Target: WSC domain-containing protein from Psathyrellaceae, possibly a single domain of it: MTIEKCIASCDAAEYKYAGLEFGNCDSVIQEPGAEVEATDCAMTCTGNANQTCGGPSRLNIFDSGRPAPQTVQALEVATGTWNYTGCYTDTAAGRTLSFGINIPGGATVESCTAACTASSAGPFPLSGVENRNECWCGHELGETADLVAHEQCRGVCTADHSQFCGNANRISVYTFTPSAEPPAPVCQSGKVSNFTLVAEYKEPEEGGPTSVNLKVVAVEMASNVVWTILSVCFWPYRC

Starting nanobody (VHH), numbered sequentially rather than by an antibody scheme: QVQLVESGGGLVQPGRSLRLSCAASGYPLSYYYTAWYRQAPGKQRELVASINYEGTTNYADSVKGRFTISRDNGKNTVYLQMNSLKPEDTAVYYCNVGRKLYWGQGTQVTVSS

In silico complex, binder last:
Amino acid sequence: MTIEKCIASCDAAEYKYAGLEFGNCDSVIQEPGAEVEATDCAMTCTGNANQTCGGPSRLNIFDSGRPAPQTVQALEVATGTWNYTGCYTDTAAGRTLSFGINIPGGATVESCTAACTASSAGPFPLSGVENRNECWCGHELGETADLVAHEQCRGVCTADHSQFCGNANRISVYTFTPSAEPPAPVCQSGKVSNFTLVAEYKEPEEGGPTSVNLKVVAVEMASNVVWTILSVCFWPYRC
Amino acid sequence: QVQLVESGGGLVQPGRSLRLSCAASGYPLSYYYTAWYRQAPGKQRELVASINYEGTTNYADSVKGRFTISRDNGKNTVYLQMNSLKPEDTAVYYCNVGRKLYWGQGTQVTVSS
């Protein structure tokens, strides 16, 4: 191992830090410890005896200038916000979140929360990233899940080295909070954008008309978008 | 932040009924496992009834046939209908969402003559 090989490996993988300890390369450095004397990092590299590759419990650390990895605290999406809720224990014998999703290339907080939202088994109010690349979803925390210190979930995501994705047997849990209730649809008589409502019909109330079709001439000027919007505008009730 | 507000507790005679309510804000309960737990003085908290996101219910043996858990998604509220109450049902009842995730403050139920 040489300094150049370690730096090239960590930089090619887009890590912030490359560390050398005991002549080994370490790419998953979360934050550097206290700076120490150069003589504490005097162990020679196995690939080049003219280089130093750290020492016992001492790292030579090289900084790529990339931002330090962070816990994603909040992720805003169109329908609401995913908030970091905490770091929890997790084991195969007692899953904290029970529904695993395979994300090719490894999970990030963004891809995992999106997958938990979009899953046909969902939607799930809980998402979790674990072991730097795993995505889990759930409706509850498992019975054996225990809240632990946030520092235990500082495994750098393999798919995005700017963020943390739990750690071995440690899952970073996110909870979904919907946006404030969207405003009720405002049915303006006769107009949606550049379109005019041709007719409005309701399904019959007790004793009302037997049936109606909402016919909306309706909707936006892009041909494919117009078809999709017409399907939505077949809603049988007006406001 | 999820807030849970429990209500409907009180003092009742044996054989009577109570209905507990747990109103949630901030989260749709339809997405969550929800449950009622109870804790009698000097005893550990125990599961009474649960309802999962699919509407599947589960009951402690001591309450089967007497208690009913239900959920009204439109009111974002979970209920515990408690019929044929016994003195042994005396406890503080807690609303729970997400199993270990959120807990209510508790409501006292006392069954005595």
């Amino acid at each position: 191992m040489t300094i150049e090989k370690c730096i090239a490996s960590c930089d090619a993988a887009e890590y912030k830090y490359a560390g050398l300890e005991f002549g080994n390369c370490d790419s998953v450095i979360q934050e550097p410890g206290a700076e120490v004397e150069a003589t504490d990092c005097a162990m020679t590299c196995t690939g080049n005896a003219n280089q130093t590759c750290g020492g016992p419990s001492r790292l030579n650390i090289f900084d790529s200038g990339r931002p330090a990895p962070q816990t994603v605290q909040a992720l805003e999406v169109a329908t609401g916000t995913w908030n970091y809720t905490g770091c929890y224990t997790d084991t195969a014998a007692g899953r904290t979140l029970s529904f695993g999703i395979n994300i090719p290339g490894g999970a990030t907080v963004e891809s995992c929360t999106a997958a938990c939202t979009a899953s046909s088994a969902g939607p799930f109010p809980l998402s979790g990233v674990e072991n730097r690349n795993e995505c889990w979803c759930g409706h509850e925390l498992g019975e054996t899940a225990d809240l632990v210190a946030h520092e235990q979930c500082r495994g750098v995501c393999t798919a995005d080295h700017s963020q943390f994705c739990g750690n071995a047997n440690r899952i970073s849990v996110y909870t979904f909070t919907p946006s404030a209730e969207p405003p009720a649809p405002v049915c303006q008589s006769g107009k949606v954008s550049n379109f005019t409502l041709v007719a409005e019909y309701k399904e019959p109330e007790e004793g009302g008309p037997t049936s109606v079709n909402l016919k909306v001439v309706a909707v936006e000027m892009a041909s494919n978008v117009v078809w999709t919007i017409l399907s939505v505008c077949f809603w049988p009730y007006r406001c | 932040q999820v807030q849970l507000v429990e209500s409907g507790g009180g003092l009742v005679q044996p054989g009577r009924s109570l209905r507990l309510s747990c109103a949630a804000s901030g989260y749709p309960l339809s997405y969550y496992y929800t449950a009622w737990y109870r804790q009698a003085p000097g005893k550990q908290r125990e599961l009474v009834a649960s309802i999962n996101y699919e509407g599947t219910t589960n009951y402690a043996d001591s309450v089967k046939g007497r208690f009913t858990i239900s959920r009204d998604n439109g009111k974002n509220t979970v209920y515990l209908q408690m019929n044929s109450l016994k003195p042994e049902d005396t406890a503080v009842y807690y609303c729970n969402v997400g199993r270990k995730l959120y807990w209510g403050q508790g409501t006292q139920v006392t069954v005595s003559s």

The structures and outcomes described here were all predicted by computation, and none was measured.

## Variant 1: p.Tyr32Phe

The mutation p.Tyr32Phe, in CDR1 of the nanobody, left the ranking essentially unchanged. Tyr32 had rested against target Pro125 and Leu126, and phenylalanine kept both contacts, although nanobody Tyr27 lost its contact with target Phe176. The two side chains differ only by a hydroxyl group, which therefore appeared to contribute little on this nonpolar patch. The starting design remained the parent sequence.

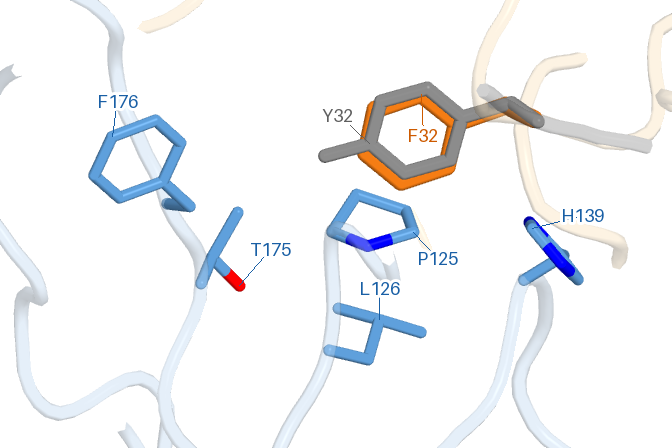
Close-up of p.Tyr32Phe with target Pro125, Leu126, His139, Thr175 and Phe176, showing the old side chain in gray, the new one in orange and target residues in blue. Dashes in these pictures mark polar contacts in a single prediction; the discussion ignores those that don't recur across predictions.

## Variant 2: p.Gly98Val

With p.Gly98Val in CDR3, the modelled interaction became much weaker. In the parent sequence, Gly98 formed a main-chain hydrogen bond with the main chain of target Leu141, whereas the variant could not be placed reliably on the target. Glycine allows close approach between backbones and adopts conformations that are unfavorable for other residues. The branched valine may have crowded this junction or distorted the loop. Glycine was retained.

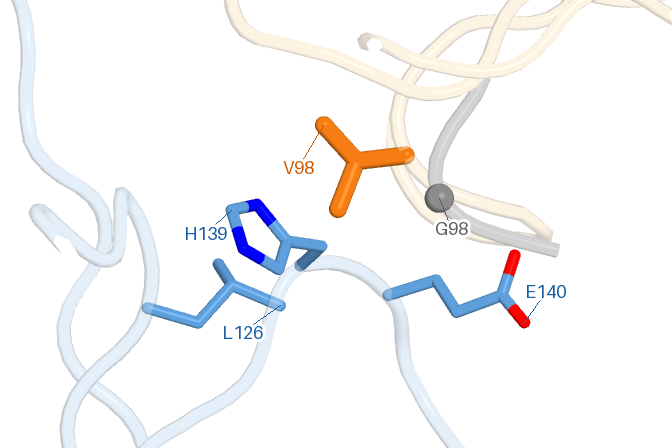
The p.Gly98Val site with target Leu126, His139 and Glu140.

## Variant 3: p.Lys100Tyr

The CDR3 variant p.Lys100Tyr ranked lower than the parent sequence. Lys100 had lain along target Leu141, Glu143 and Ala145, donated hydrogen bonds to the backbone of Glu143 and Ala145, and formed a salt bridge with Asp146. No dependable binding mode emerged for the variant. Lysine suits this acidic loop because its flexible chain ends in a positive group able to donate several hydrogen bonds, an arrangement that the rigid, neutral tyrosine probably could not reproduce. The mutation was discarded.

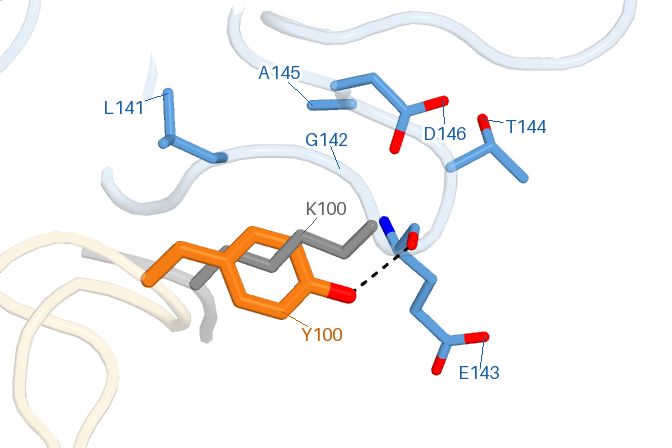
Close-up of p.Lys100Tyr beside the target segment from Leu141 to Asp146.

## Variant 4: p.Tyr32Glu

The predicted effect of p.Tyr32Glu was strongly negative. The original CDR1 ring had covered target Pro125 and Leu126, but with glutamate the position of the nanobody became uncertain. A carboxylate is costly to remove from water, and neither proline nor leucine has a side chain that can compensate for it. Loss of the ring and introduction of a charge may both have contributed. Tyr32 stayed in place.

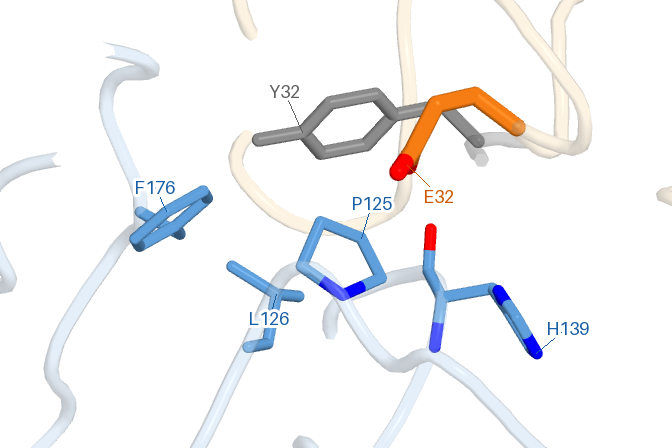
The p.Tyr32Glu variant laid onto the pose of the parent sequence, with target Pro125, Leu126, His139 and Phe176.

## Variant 5: p.Leu101Phe

Introducing p.Leu101Phe into CDR3 gave a variant that ranked far lower. Leu101 had fitted against target Leu126 and Thr175, both on strands, and Leu141 on a neighboring loop. The prediction did not settle on a credible complex for the variant. Since phenylalanine is also hydrophobic, the likely difficulty was shape: its larger, flat ring may not have fitted the space that leucine occupied. The parent sequence was kept.

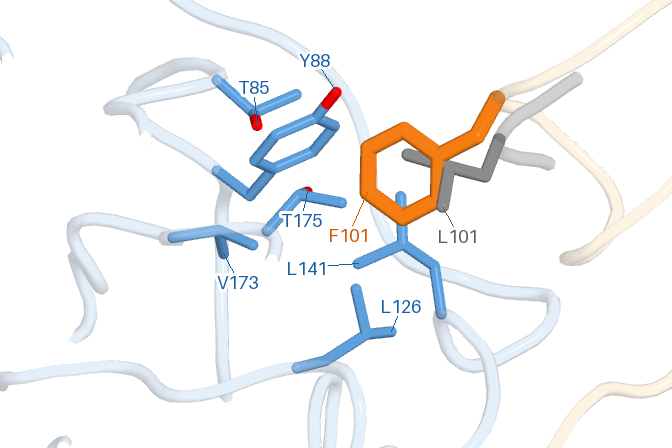
Close-up of p.Leu101Phe among target Thr85, Tyr88, Leu126, Leu141, Val173 and Thr175.

## Variant 6: p.Tyr31Phe

The CDR1 mutation p.Tyr31Phe had no appreciable predicted effect. Like tyrosine, phenylalanine lay against target Pro123 and Pro125, and the backbone at this position still hydrogen-bonded to target His139. The hydroxyl thus seemed dispensable. Elsewhere, nanobody Ile51 came into contact with target Glu206, framework Ser70 hydrogen-bonded to target Glu205, and framework Arg71 paired its backbone with that of Glu206. These additions brought no evident benefit, and the mutation was not carried forward.

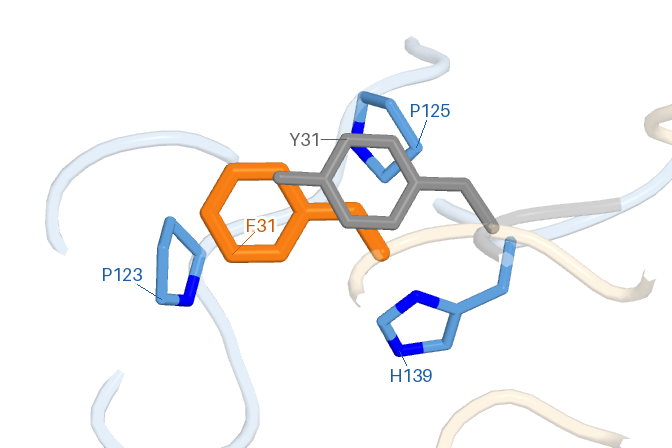
The p.Tyr31Phe site with target Pro123, Pro125 and His139.

## Variant 7: p.Tyr53Thr

The modelled interaction weakened sharply with p.Tyr53Thr in CDR2. Tyr53 had leaned on target His139, the loop residue also engaged by the CDR1 backbone, and the variant yielded no trustworthy arrangement of the two proteins. Threonine retains a hydroxyl but is much shorter and has no aromatic face to offer a histidine. The result suggested that the reach and surface of the ring mattered here. Tyrosine was retained.

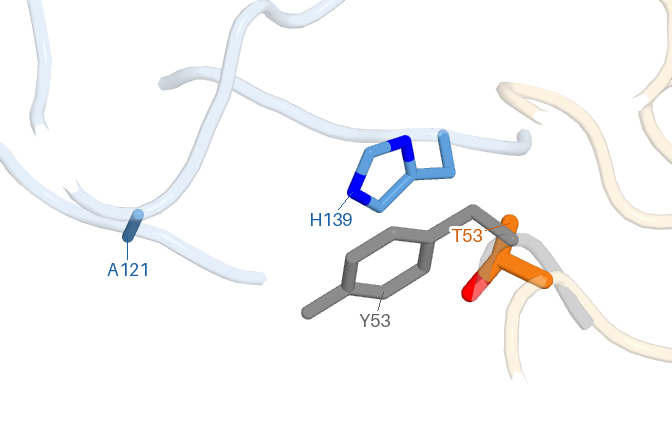
Close-up of p.Tyr53Thr with target Ala121 and His139.

## Variant 8: p.Tyr32Leu

A lower rank followed the CDR1 mutation p.Tyr32Leu. Whereas tyrosine had sat on target Pro125 and Leu126, the leucine variant had no well-defined placement. The penalty was smaller than with glutamate, consistent with a nonpolar side chain being less disruptive than a charged one. However, only phenylalanine had matched tyrosine, which implied that this patch favored an aromatic ring over hydrophobicity alone. The parent sequence was unchanged.

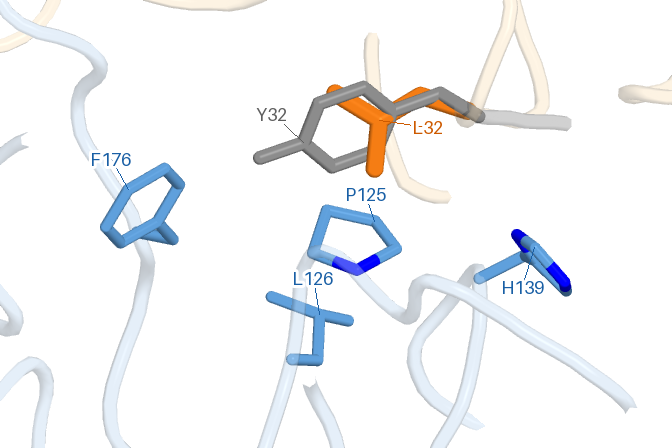
The p.Tyr32Leu site with target Pro125, Leu126, His139 and Phe176.

## Variant 9: p.Tyr31Asn

The variant carrying p.Tyr31Asn ranked about level with the parent sequence. The smaller, polar residue no longer reached target Pro123, but it still touched Pro125 and kept the backbone hydrogen bond to His139. Nanobody Tyr27 also lost contact with target Phe176. Unlike its CDR1 neighbor, position 31 tolerated removal of the ring, perhaps because its hydrogen bond did not depend on the side chain. The mutation was not adopted.

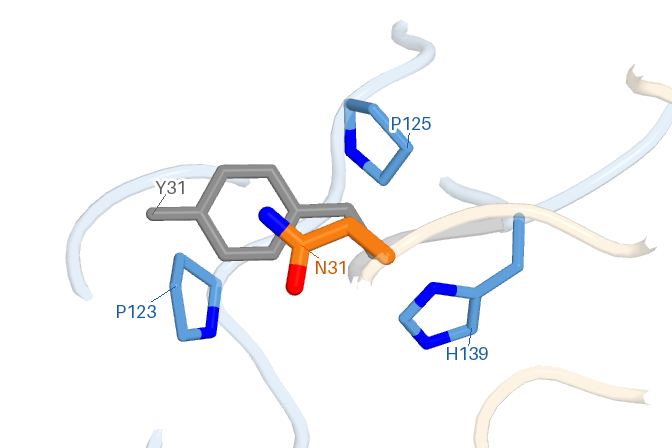
Close-up of p.Tyr31Asn with target Pro123, Pro125 and His139.

## Variant 10: p.Tyr31Trp

With p.Tyr31Trp, the modelled interaction became stronger. Tryptophan preserved the contacts with target Pro123 and Pro125 and the backbone hydrogen bond to His139, and it additionally reached Phe176 and Pro178 on a target strand. Nanobody Tyr27 no longer touched Phe176. Proline and phenylalanine rings pack well against a broad aromatic face, so the gain plausibly came from the indole spanning both loop and strand, which tyrosine, phenylalanine and asparagine had not done. This variant became the parent sequence.

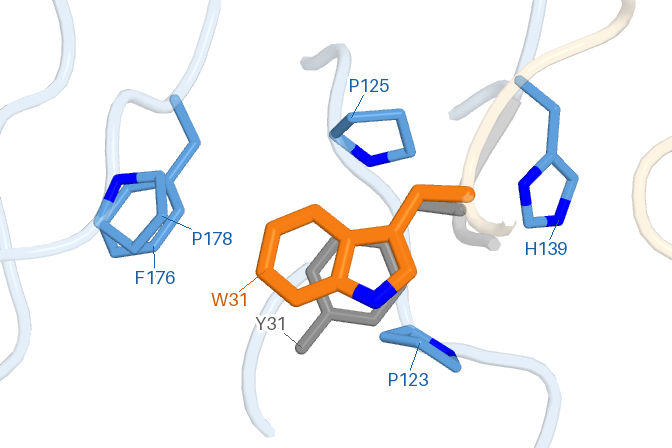
The p.Tyr31Trp site with target Pro123, Pro125, His139, Phe176 and Pro178.

## Variant 11: p.Gly26Glu

The predicted effect of p.Gly26Glu, added to the Trp31 parent sequence, was neutral. Gly26 of CDR1 had only grazed target Thr177 and Pro178, and glutamate was equally peripheral. A side chain at the rim of an interface can remain in water, which probably explained why a charge was tolerated here but not at position 32. Gly26 was retained.

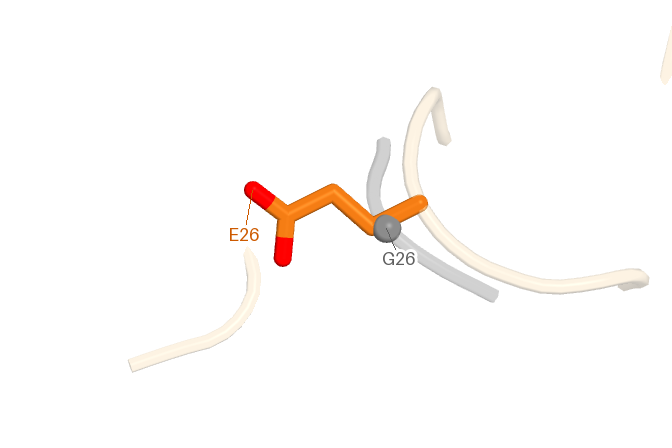
Close-up of p.Gly26Glu, with no target residue near enough to be drawn.

## Variant 12: p.Leu101Ala

The CDR3 mutation p.Leu101Ala ranked far below the parent sequence. Leu101 had been nestled against target Leu126 and Leu141, and with alanine no reliable complex was obtained. A methyl group presumably left this hydrophobic site underfilled. Together with the phenylalanine variant, the result pointed to a narrow requirement for size and shape, since both a larger and a smaller nonpolar residue carried heavy penalties. Leucine was kept.

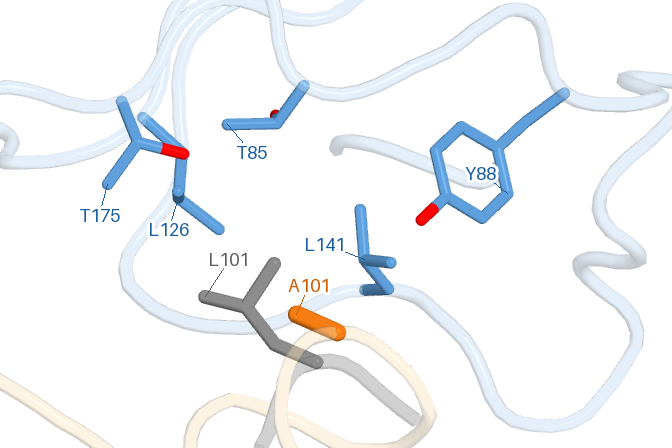
The p.Leu101Ala site with target Thr85, Tyr88, Leu126, Leu141 and Thr175.

## Variant 13: p.Tyr33Asn

The mutation p.Tyr33Asn in CDR1 had a positive predicted effect. Tyr33 had paired its backbone with that of target His139 and rested against Glu140. Asparagine kept both interactions and added a hydrogen bond to Glu140, while nanobody Arg99 lost a contact with target Leu141. A short amide can donate a hydrogen bond to a nearby glutamate, and it probably complemented this polar loop better than the bulky ring had. The parent sequence now carried both Trp31 and Asn33.

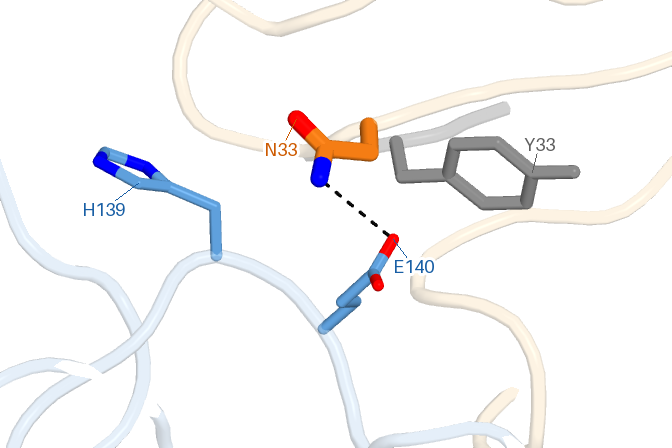
Close-up of p.Tyr33Asn with target His139 and Glu140.

## Variant 14: p.Lys100Met

A large weakening of the modelled interaction accompanied p.Lys100Met in CDR3. Methionine still lay against target Leu141 and Ala145, but the packing with Glu143, the hydrogen bonds to the backbone of Glu143 and Ala145, and the salt bridge with Asp146 were all lost. Methionine resembles the nonpolar stem of lysine without its charged tip. This result and the tyrosine variant both suggested that the ammonium group was the important feature. Lys100 was retained.

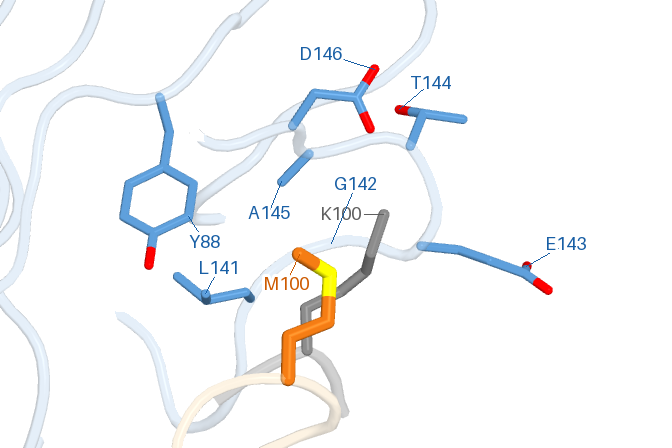
The p.Lys100Met site with target Tyr88 and the segment from Leu141 to Asp146.

## Variant 15: p.Pro28Ile

The variant with p.Pro28Ile in CDR1 ranked higher than the parent sequence. Isoleucine contacted target Pro178, as proline had, while nanobody Trp31 lost its own contact with that residue. Farther away, nanobody Ile51 and Arg71 gained packing against target Glu206. Isoleucine may have fitted Pro178 better, or removing proline may have let the loop relax. The contacts did not clearly explain the gain, particularly as Glu206 had also been engaged in the neutral p.Tyr31Phe variant. The mutation was carried forward.

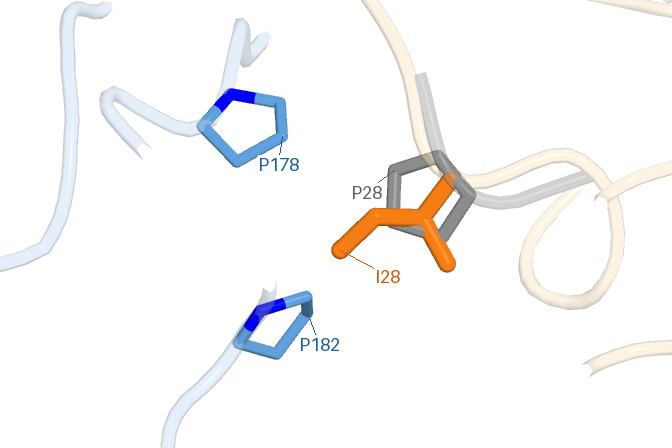
Close-up of p.Pro28Ile with the previous nanobody laid onto the new pose, showing target Pro178 and Pro182.

## Resulting design and target preferences

The best design overall combined p.Pro28Ile, p.Tyr31Trp and p.Tyr33Asn, all in CDR1. It ranked far higher than the starting nanobody, and its interface was predicted with confidence.

Final sequence: QVQLVESGGGLVQPGRSLRLSCAASGYILSWYNTAWYRQAPGKQRELVASINYEGTTNYADSVKGRFTISRDNGKNTVYLQMNSLKPEDTAVYYCNVGRKLYWGQGTQVTVSS

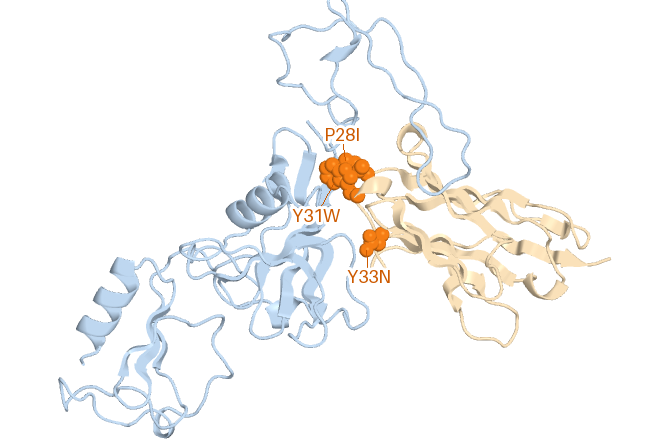
The whole final complex, with the target in pale blue, the nanobody in pale orange and the side chains that differ from the start as orange spheres.

The predictions favored a nanobody that engaged the target loop from His139 to Asp146 with backbone hydrogen bonds and matching polar groups. Asn33 and Gly98 paired with the backbone of target His139 and Leu141, respectively, with an amide at position 33 suiting target Glu140 and glycine apparently needed at 98. Lys100 supplied a positive tip for the target backbone and Asp146. Arg99 formed a salt bridge with target Glu140, although it was never varied.

Around this loop, the predictions favored well-fitted nonpolar side chains: tryptophan at 31 against target Pro123, Pro125 and Phe176, tyrosine or phenylalanine at 32 against Pro125 and Leu126, tyrosine at 53 against His139, and leucine at 101 against Leu126 and Leu141. Isoleucine was preferred to proline at 28, beside target Pro178. Nanobody Arg19, Ile51 and Ser70 to Asn73 also met the target region comprising Lys202, Glu205 and Glu206, but their contribution was not tested, and nanobody Asp72 lay close to the like charge of Glu205.

The changes that the predictions disfavored were adding bulk at nanobody position 98, removing the charge at 100, enlarging or shrinking Leu101, and giving up the aromatic ring at 32 or 53, especially for an acidic residue at 32.